# Stepwise substitution of a minibinder against the sporulation inhibitor of replication protein SirA

Target, SirA from Bacillaceae (possibly one domain of the full protein): MREYNVYIIREEFASIYYGLESKLFHLFIENYESKGKLKEITTLQINYISEQIDKANLDKYLTRHLLKNKGYITDEQKHFLKEKNDRSFAQLVVENHCVKIKANGLYDAEVTFFELLRNYHSYFLAMDYRSGRYGWLKPIKTLKYANHS

Starting design, a 73-residue minibinder: SPTRVAYLYKKDGRLRALIITVDDNGKVSYEERVLNSRETDRLVDDLLSDENAEIQVATPEEAAEELEKAKRN

Structure prediction before any mutation:
């Protein structure tokens, strides 16, 4: 099973931490692994650097774009997707500050969710705590003065 | 080890699962559930944690066909 925690990082922090994403990931992994007061403090820090997700709007966006996909169903604000003839399954749930994706088999289903998310907002950071991997769903455009010189 | 396939489908406005289990001897059994949100979370987590389990998305008609196949075996 693969699990992804996906946050919208506020533009100013996405800009500041471009190329320094390991520092952001350290905060998220510390929150994931901690308990008690440390978990409370790191939760406040995560909420400060991230944006609250408009759950109703994002749920509607996802449903609208997946409506004609035969492998898609939704119930009680959960999204289920089976892609292709391949054995690819994913579940997506939108929470207040986080999109949680659980998947198994081939990668097609979660890639479809990632493509929809990247088209919804520019600053989604996806994290897989179990594998220690992380990345932006879309290239950060905060480097206009660095990338276009 | 036993294998499982769960068919998630929506019928009469409710999420349902048809779970088909094939044991080590090839014996087929089945279970049908109507799911609320908490039951859905537990089922999905259970299935995704099982290397021998698979989750499918189906129409009610496809689920009915799979149920009839399971009953014949």
């Amino acid at each position: 099973m693969r699990e992804y925690n996906v946050y919208i990082i506020r533009e100013e922090f996405a800009s500041i931490y471009y190329g320094l994403e390991s520092k952001l990931f350290h905060l998220f992994i510390e929150n994931y692994e901690s308990k008690g007061k440390l978990k409370e403090i790191t939760t406040l820090q995560i909420n400060y650097i991230s944006e609250q997700i408009d759950k109703a709007n994002l749920d509607k966006y996802l449903t609208r774009h997946l409506l004609k996909n035969k492998g898609y169903i939704t119930d009680e604000q959960k999204h289920f997707l089976k892609e292709k003839n391949d054995r690819s399954f994913a579940q997506l749930v939108v929470e207040n500050h986080c999109v949680k994706i659980k998947a198994n088999g081939l990668y097609d289903a979660e890639v479809t969710f990632f493509e929809l998310l990247r088209n919804y907002h520019s600053y989604f950071l996806a994290m897989d705590y179990r594998s220690g991997r992380y990345g932006w769903l879309k290239p950060i455009k905060t480097l206009k003065y660095a990338n276009h010189s | 080890s036993p294998t499982r396939v769960a068919y998630l489908y929506k019928k009469d406005g409710r999420l349902r699962a048809l779970i088909i289990t094939v044991d080590d001897n090839g014996k087929v059994s089945y279970e049908e559930r109507v799911l609320n949100s908490r039951e859905t979370d537990r089922l999905v987590d259970d299935l995704l944690s099982d290397e021998n389990a698979e989750i499918q998305v189906a129409t009610p008609e496809e689920a009915a066909e799979e149920l009839e196949k399971a009953k014949r075996n």

SirA acts during sporulation, when it restrains the initiation of DNA replication. The site considered here is built largely from target strands: Tyr72 to Asp75, Lys78, Phe80, Lys82, Phe89, Gln91 and Lys102 to Asn104. Met1, Lys70, Gly71 and Arg87, in loops, complete it. It combines a greasy part, centred on Phe80 and Phe89, with several lysines and one prominent acid, Asp75.

The starting design meets this surface with three strands and a helix. On its first strand, Leu8 rests against target Phe80, while Lys10 forms a salt bridge with target Asp75 and a hydrogen bond to the backbone of target Thr74. Leu15, on the second strand, touches target Asp75 and Phe80. The helix supplies Ser37, Thr40 and Asp41 around target Lys78, Asp45 in a salt bridge with target Lys102, and Leu48 near target Met1, Phe89, Lys102 and Asn104. On the fourth strand, Glu54 lies against target Arg87, Ile55 against target Phe89, and Val57 against target Gly71, Ile73 and Lys82.

All structures here are predicted, and every change in binding is a model's scoring of the modelled interface, not a laboratory result. Each step starts from the best design so far, and a substitution is kept only if the prediction improves.

## 1. Ile55Glu

The first substitution is on the binder's fourth strand. Ile55 is a nonpolar residue whose side chain lies against target Phe89, and glutamate puts a negative charge there.

The modelled interaction gets much weaker, and the starting design remains the best so far. The prediction no longer settles on a reliable binding arrangement, so no new contacts can be read. A likely reason is that a charged group is a poor partner for the aromatic ring of Phe89.

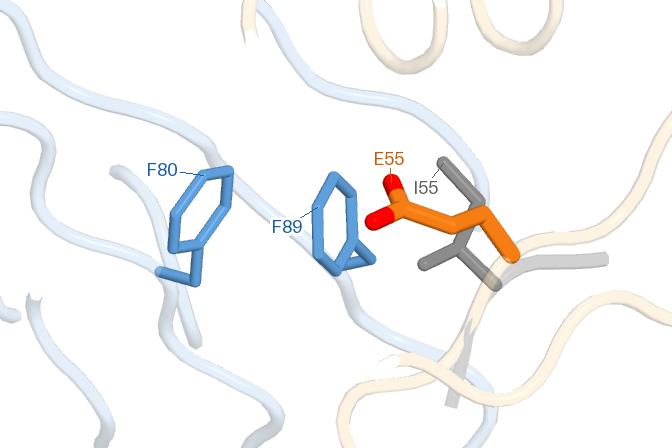
Close-up of Ile55Glu laid onto the earlier design's pose, with the old side chain in gray, the new one in orange and target residues Phe80 and Phe89 in blue. Here and below, any dashes link polar atoms that lie close in one sampled model; some don't hold up in repeat predictions, and the text doesn't count them.

## 2. Ile55Trp

The same position is now given a large aromatic side chain. Ile55 still contacts target Phe89 in the best design so far, and tryptophan stays mostly nonpolar while adding considerable bulk.

The variant comes out far behind in the prediction and is not kept. Again the model gives no dependable placement of the binder. Since tryptophan is not charged, size is the more likely problem here: the space beside Phe89 may not admit so large a group.

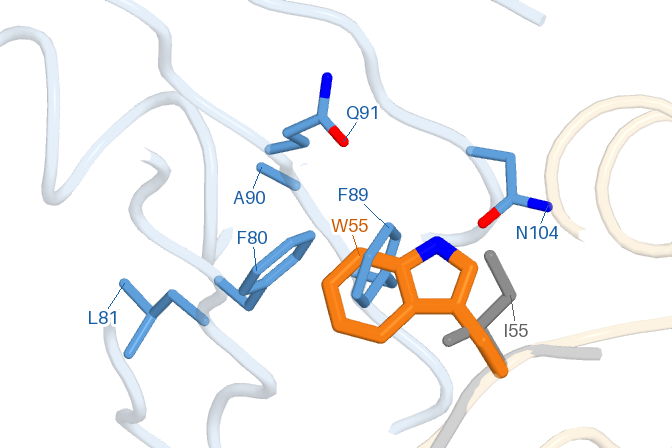
Close-up of Ile55Trp laid onto the earlier design's pose, with target residues including Phe80, Phe89, Gln91 and Asn104.

## 3. Leu48Ser

Attention moves to the helix. Leu48 touches target Met1, Phe89, Lys102 and Asn104, making it one of the binder's most broadly engaged side chains. Serine is smaller and polar.

This step costs a great deal: the modelled interaction becomes far weaker, and the best design so far is unchanged. No trustworthy interface is predicted for the variant. Serine probably offers too little nonpolar surface to replace what leucine gives to Met1 and Phe89.

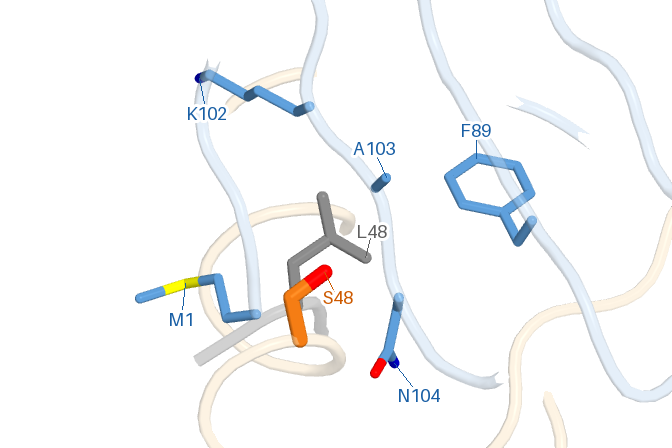
Close-up of Leu48Ser, with target residues Met1, Phe89, Lys102, Ala103 and Asn104.

## 4. Asp45Glu/Val57Tyr

Two substitutions are made together. On the helix, Asp45 forms a salt bridge with target Lys102; glutamate keeps the charge but is longer. On the fourth strand, Val57 sits against target Gly71, Ile73 and Lys82; tyrosine is much larger and carries a hydroxyl group.

The pair falls far behind the best design so far, and neither change is carried forward. The model loses confidence in the binding arrangement at both positions. The bulk of tyrosine beside Gly71 and Ile73 may contribute, but the two changes were never separated, so the loss cannot be assigned to either.

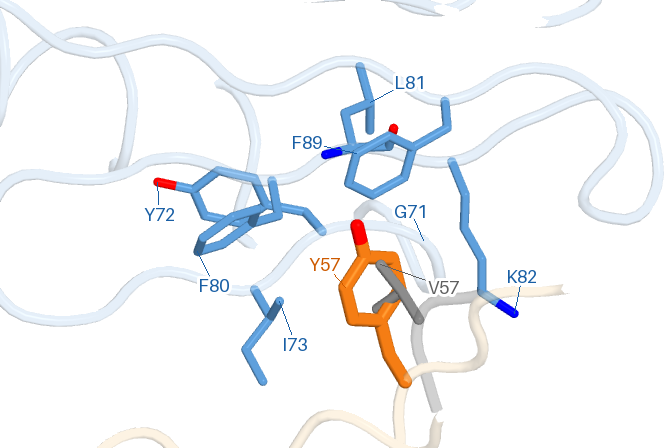
Close-up of Val57Tyr, with target residues including Gly71, Ile73, Lys82 and Phe89.

## 5. Leu48Tyr

Leu48 is revisited, this time with a larger residue. The leucine still spans target Met1, Phe89, Lys102 and Asn104, and tyrosine would bring an aromatic ring and a hydroxyl group to the same place.

The predicted interaction drops sharply, so leucine stays. As with serine, no well-defined interface emerges. Tyrosine has ample surface, so the likelier difficulty is fitting its extra size, or its polar end, into a space that suits leucine.

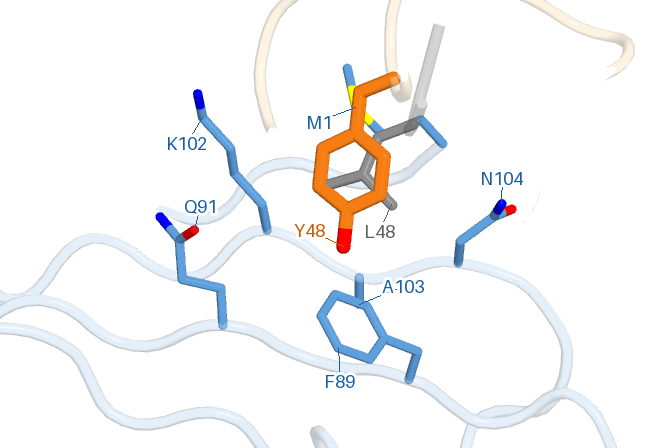
Close-up of Leu48Tyr, with target residues including Met1, Phe89, Lys102 and Asn104.

## 6. Arg38Glu/Ile55Met

This step pairs a helix residue with a strand residue. Arg38 has no steady contact with the target, and glutamate reverses its charge. Ile55 lies against target Phe89, and methionine replaces it with a longer, flexible side chain that is still nonpolar.

The double variant comes out ahead in the prediction and becomes the best design so far, with both substitutions retained. Met55 keeps the contact with Phe89, and Glu38 still makes no steady one. Elsewhere, binder Lys10 and Leu15 now reach target Ile73 and Val44 reaches target Gln91, while the salt bridge from Lys10 to Asp75 and the backbone hydrogen bond from Ser37 to Glu76 disappear. Methionine plausibly suits Phe89 because it is nonpolar and adaptable, but the gain belongs to the pair.

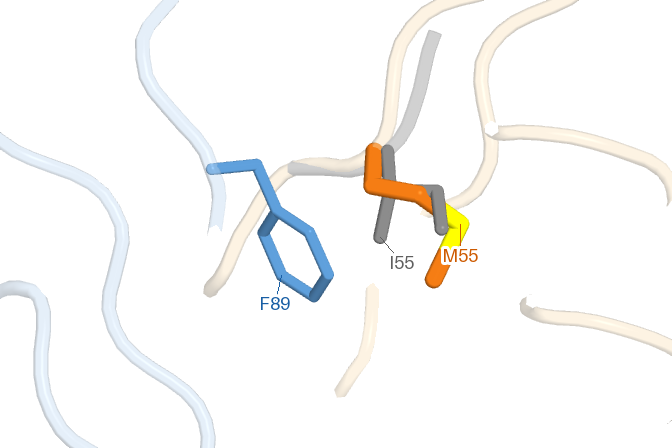
Close-up of Ile55Met, with target residue Phe89.

## 7. Leu48Gly

In the updated design, Leu48 touches target Ala103 as well as Met1, Phe89, Lys102 and Asn104. Glycine removes the side chain altogether.

The modelled interaction gets much weaker, and Leu48 is kept. Only marginal contact with Met1 and Asn104 remains at this position. The contacts of Lys10 and Leu15 with Ile73, and of Val44 with Gln91, vanish too. The simplest inference is that the nonpolar side chain itself is needed here.

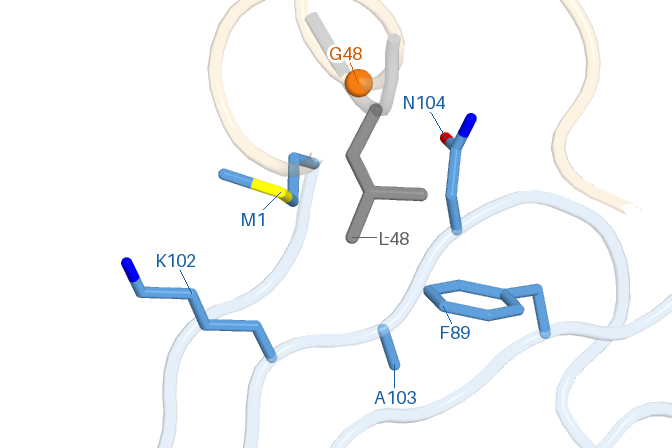
Close-up of Leu48Gly, with target residues Met1, Phe89, Lys102, Ala103 and Asn104.

## 8. Thr40Val

Thr40, on the helix, rests against target Lys78 and Phe80. Valine has nearly the same size and shape but replaces the hydroxyl group with a methyl.

Despite its modest appearance, the substitution falls far behind, and threonine stays. The model cannot place the variant with confidence. Loss of the hydroxyl is the obvious chemical difference, though no hydrogen bond from Thr40 to the target is seen that would explain the size of the effect.

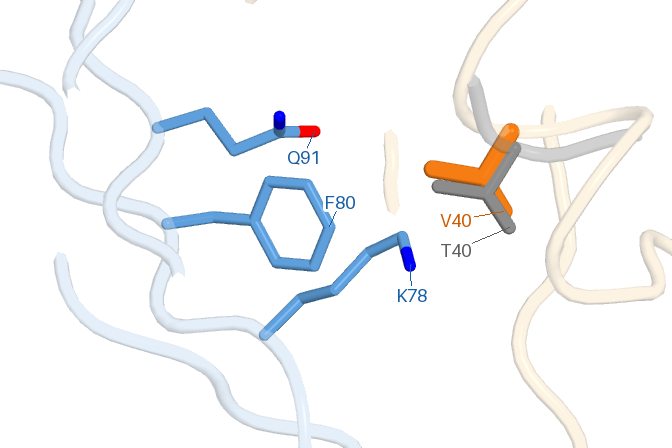
Close-up of Thr40Val, with target residues Lys78, Phe80 and Gln91.

## 9. Leu47Phe

Leu47 is a helix residue at the edge of the interface, making only slight contact with target Asn104. Phenylalanine is larger and aromatic, and remains nonpolar.

The modelled interaction gets stronger, and Phe47 joins the best design so far. Its own contact with Asn104 is as slight as before. The differences lie elsewhere: Lys10 regains its salt bridge with target Asp75 and Val57 touches target Phe89, while Lys10 and Leu15 give up Ile73. The benefit may therefore be indirect, and the contacts do not show how it arises.

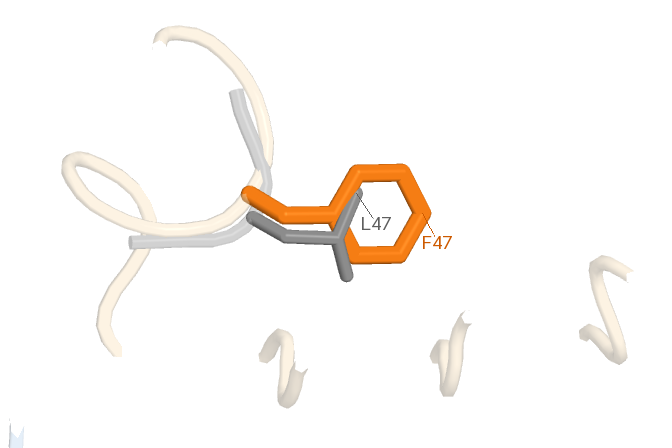
Close-up of Leu47Phe, where no target residue is close enough to be drawn.

## 10. Thr40Val

The threonine-to-valine substitution is tried again, now with Phe47 present. Thr40 still sits against target Lys78 and Phe80.

The variant is once more far weaker in the prediction, and Thr40 remains. This time the interface can be read, and Val40 keeps both of its neighbours. What disappears is the salt bridge between binder Lys10 and target Asp75, some way from the substitution. That loss may matter, but the contacts at position 40 do not account for the result.

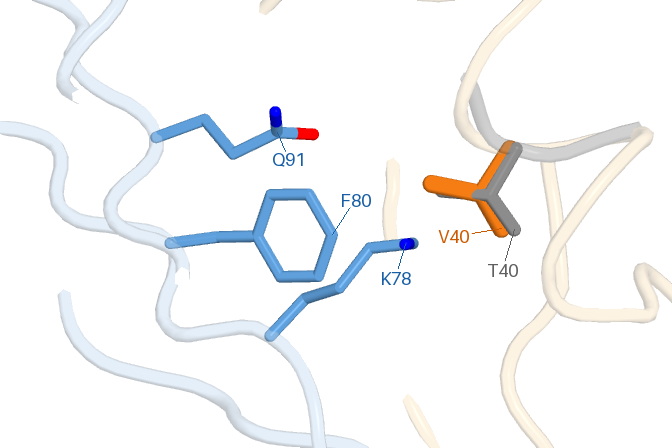
Close-up of Thr40Val in the design carrying Phe47, with target residues Lys78, Phe80 and Gln91.

## 11. Val44Lys

Val44, on the helix, lies against target Gln91. Lysine replaces this compact nonpolar residue with a long, positively charged one.

The prediction turns sharply against the change, and valine is kept. No dependable pose is left to interpret. A charged side chain is probably a poor substitute for a nonpolar one at this point, particularly with no acidic target partner evident.

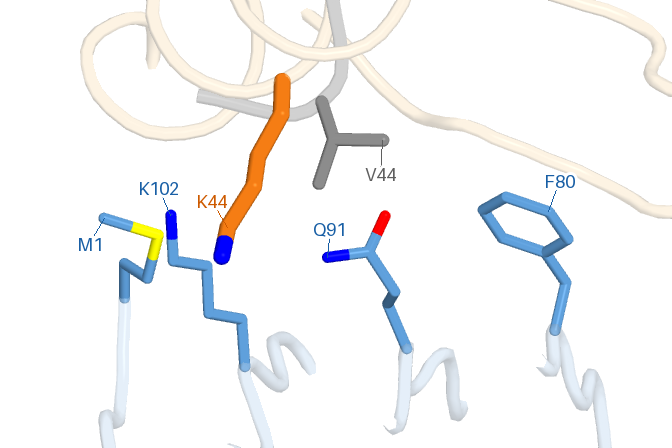
Close-up of Val44Lys laid onto the earlier design's pose, with target residues Met1, Phe80, Gln91 and Lys102.

## 12. Leu8Tyr

On the first strand, Leu8 now contacts both target Phe80 and Phe89. Tyrosine could in principle meet these rings with one of its own, but it is bulkier and has a polar hydroxyl group.

The variant ranks far below the best design so far, which stands unchanged. Its binding arrangement is not predicted reliably. Aromatic character evidently does not compensate in the model, and the added size is a reasonable suspect.

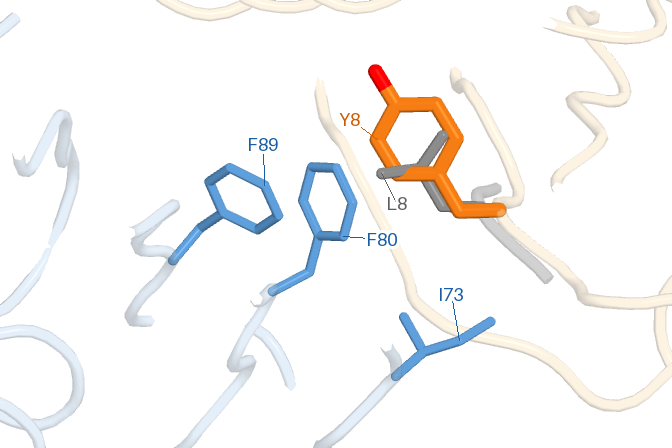
Close-up of Leu8Tyr, with target residues Ile73, Phe80 and Phe89.

## 13. Gln56Glu

Gln56, on the fourth strand, lies against target Asp86. Glutamate is almost the same size but carries a negative charge.

This variant comes out ahead and becomes the best design so far. Glu56 forms a salt bridge with target Lys82 in place of the contact with Asp86. The backbone of Met55 also gains a hydrogen bond to Lys82, and Lys10 again touches Ile73, while Val57 loses Phe89. Opposite charges offer a straightforward likely reason: glutamate can pair with Lys82, which neutral glutamine cannot do.

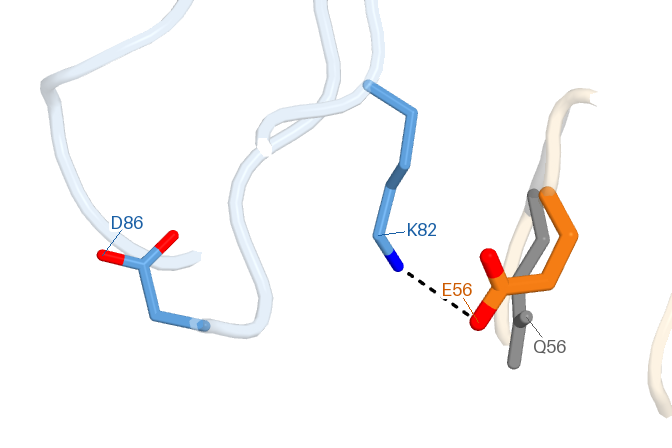
Close-up of Gln56Glu, with target residues Lys82 and Asp86.

## 14. Leu15Glu

Leu15, on the second strand, touches target Asp75 and Phe80. Glutamate introduces a negative charge at this spot.

The modelled interaction collapses to a much weaker level, and leucine remains. No firm interface is predicted. Repulsion from the like-charged Asp75, together with a poor match to Phe80, is the probable cause.

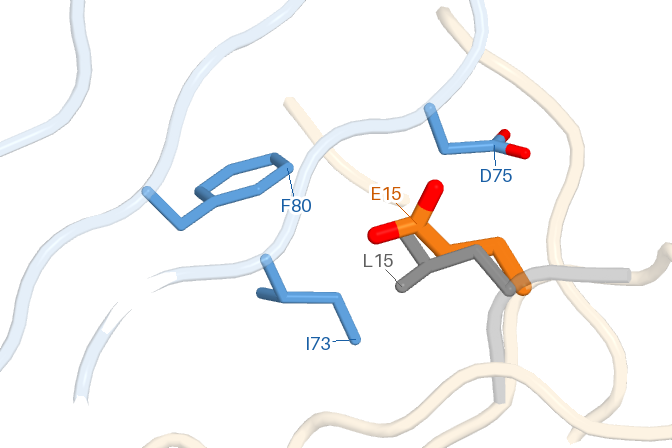
Close-up of Leu15Glu laid onto the earlier design's pose, with target residues Ile73, Asp75 and Phe80.

## 15. Leu15Met

A gentler change follows at the same position. Leu15 still contacts target Asp75 and Phe80, and methionine is also nonpolar, though longer and more flexible.

Even so, the variant finishes far behind and is set aside. Met15 keeps both contacts and adds Ile73, and Val57 gains Phe80 and Phe89. Against this, Thr40 loses Lys78, the Met55 backbone loses its hydrogen bond to Lys82, and Lys10 exchanges Ile73 for closer contact with Asp75. These mixed shifts do not clearly explain so large a drop.

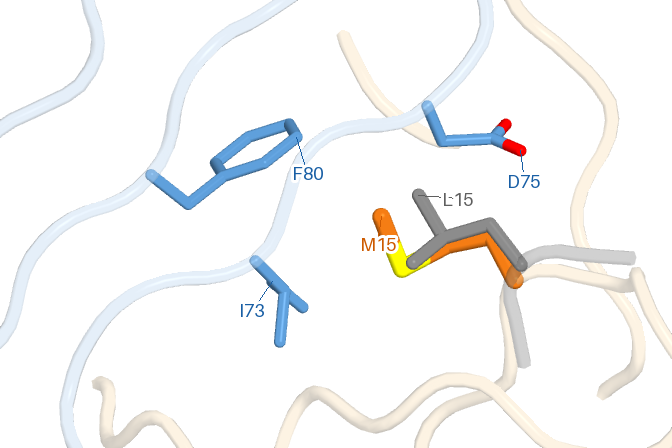
Close-up of Leu15Met, with target residues Ile73, Asp75 and Phe80.

## 16. Ser49Met

Ser49, near the end of the helix, only grazes target Met1. Methionine is larger and nonpolar.

The prediction is essentially unchanged, so serine stays. Met49 does make fuller contact with Met1, but this adds no appreciable predicted benefit, perhaps because the contact is peripheral.

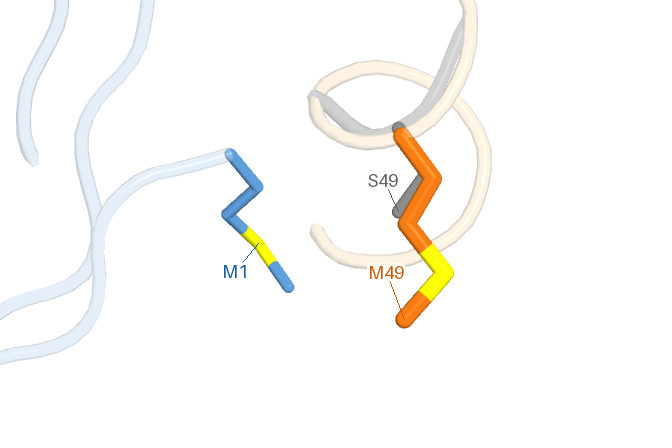
Close-up of Ser49Met, with target residue Met1.

## 17. Ser49Lys

Lysine is tried at the same position, where Ser49 has its slight contact with target Met1. It is long like methionine but positively charged.

Again the modelled interaction is about level with the best design so far, and the substitution is not adopted. Lys49 also lies more fully against Met1. With a nonpolar and a charged residue giving the same result, this position seems to have little influence on the prediction.

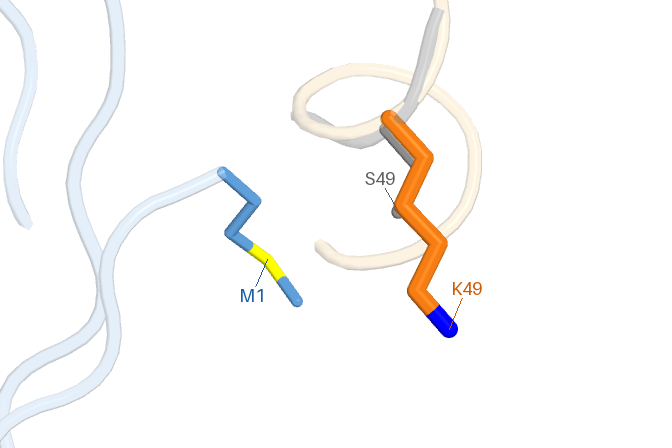
Close-up of Ser49Lys, with target residue Met1.

## The final design

The overall best is the design from step 13, which carries Arg38Glu, Ile55Met, Leu47Phe and Gln56Glu. Its predicted interaction is far stronger than that of the starting design, and its interface is modelled with confidence.

Final design: SPTRVAYLYKKDGRLRALIITVDDNGKVSYEERVLNSEETDRLVDDFLSDENAEMEVATPEEAAEELEKAKRN

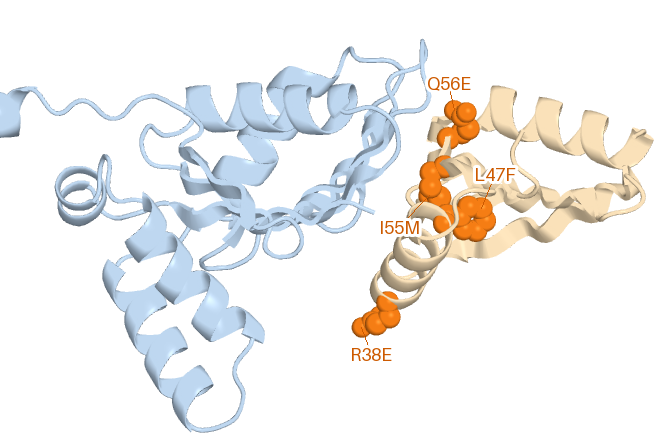
The whole final complex, with the target in pale blue, the binder in pale orange and the side chains that differ from the start as orange spheres.

## What this target wants from a binder

The predictions favor a nonpolar core facing target Phe80 and Phe89, formed by binder Leu8, Leu15, Leu48 and Met55. The fit appears exacting. Leu48 does not tolerate serine, glycine or tyrosine, Leu8 does not tolerate tyrosine, and Leu15 tolerates neither glutamate nor the similar methionine. At position 55, glutamate and tryptophan are both strongly disfavored; methionine is part of an improved pair, so its own share is uncertain. Val44 is better left nonpolar than changed to lysine, and Thr40 should stay, although its contacts do not say why.

Around this core, charges should complement the target's. Lys10 pairs with target Asp75, Asp41 with Lys78, Asp45 with Lys102, and Glu54 and Glu56 with Lys82. Only the last of these pairings is supported by a favorable single substitution. Asp45 and Val57 were changed only together, so their individual tolerance remains open.

Residues at the margin behave less predictably. Phe47 helps in the model with hardly any direct contact, while fuller contact from position 49 brings nothing noticeable. For this site, the predictions advise against placing charge or excess bulk in the nonpolar core, and against assuming that more contact means stronger binding.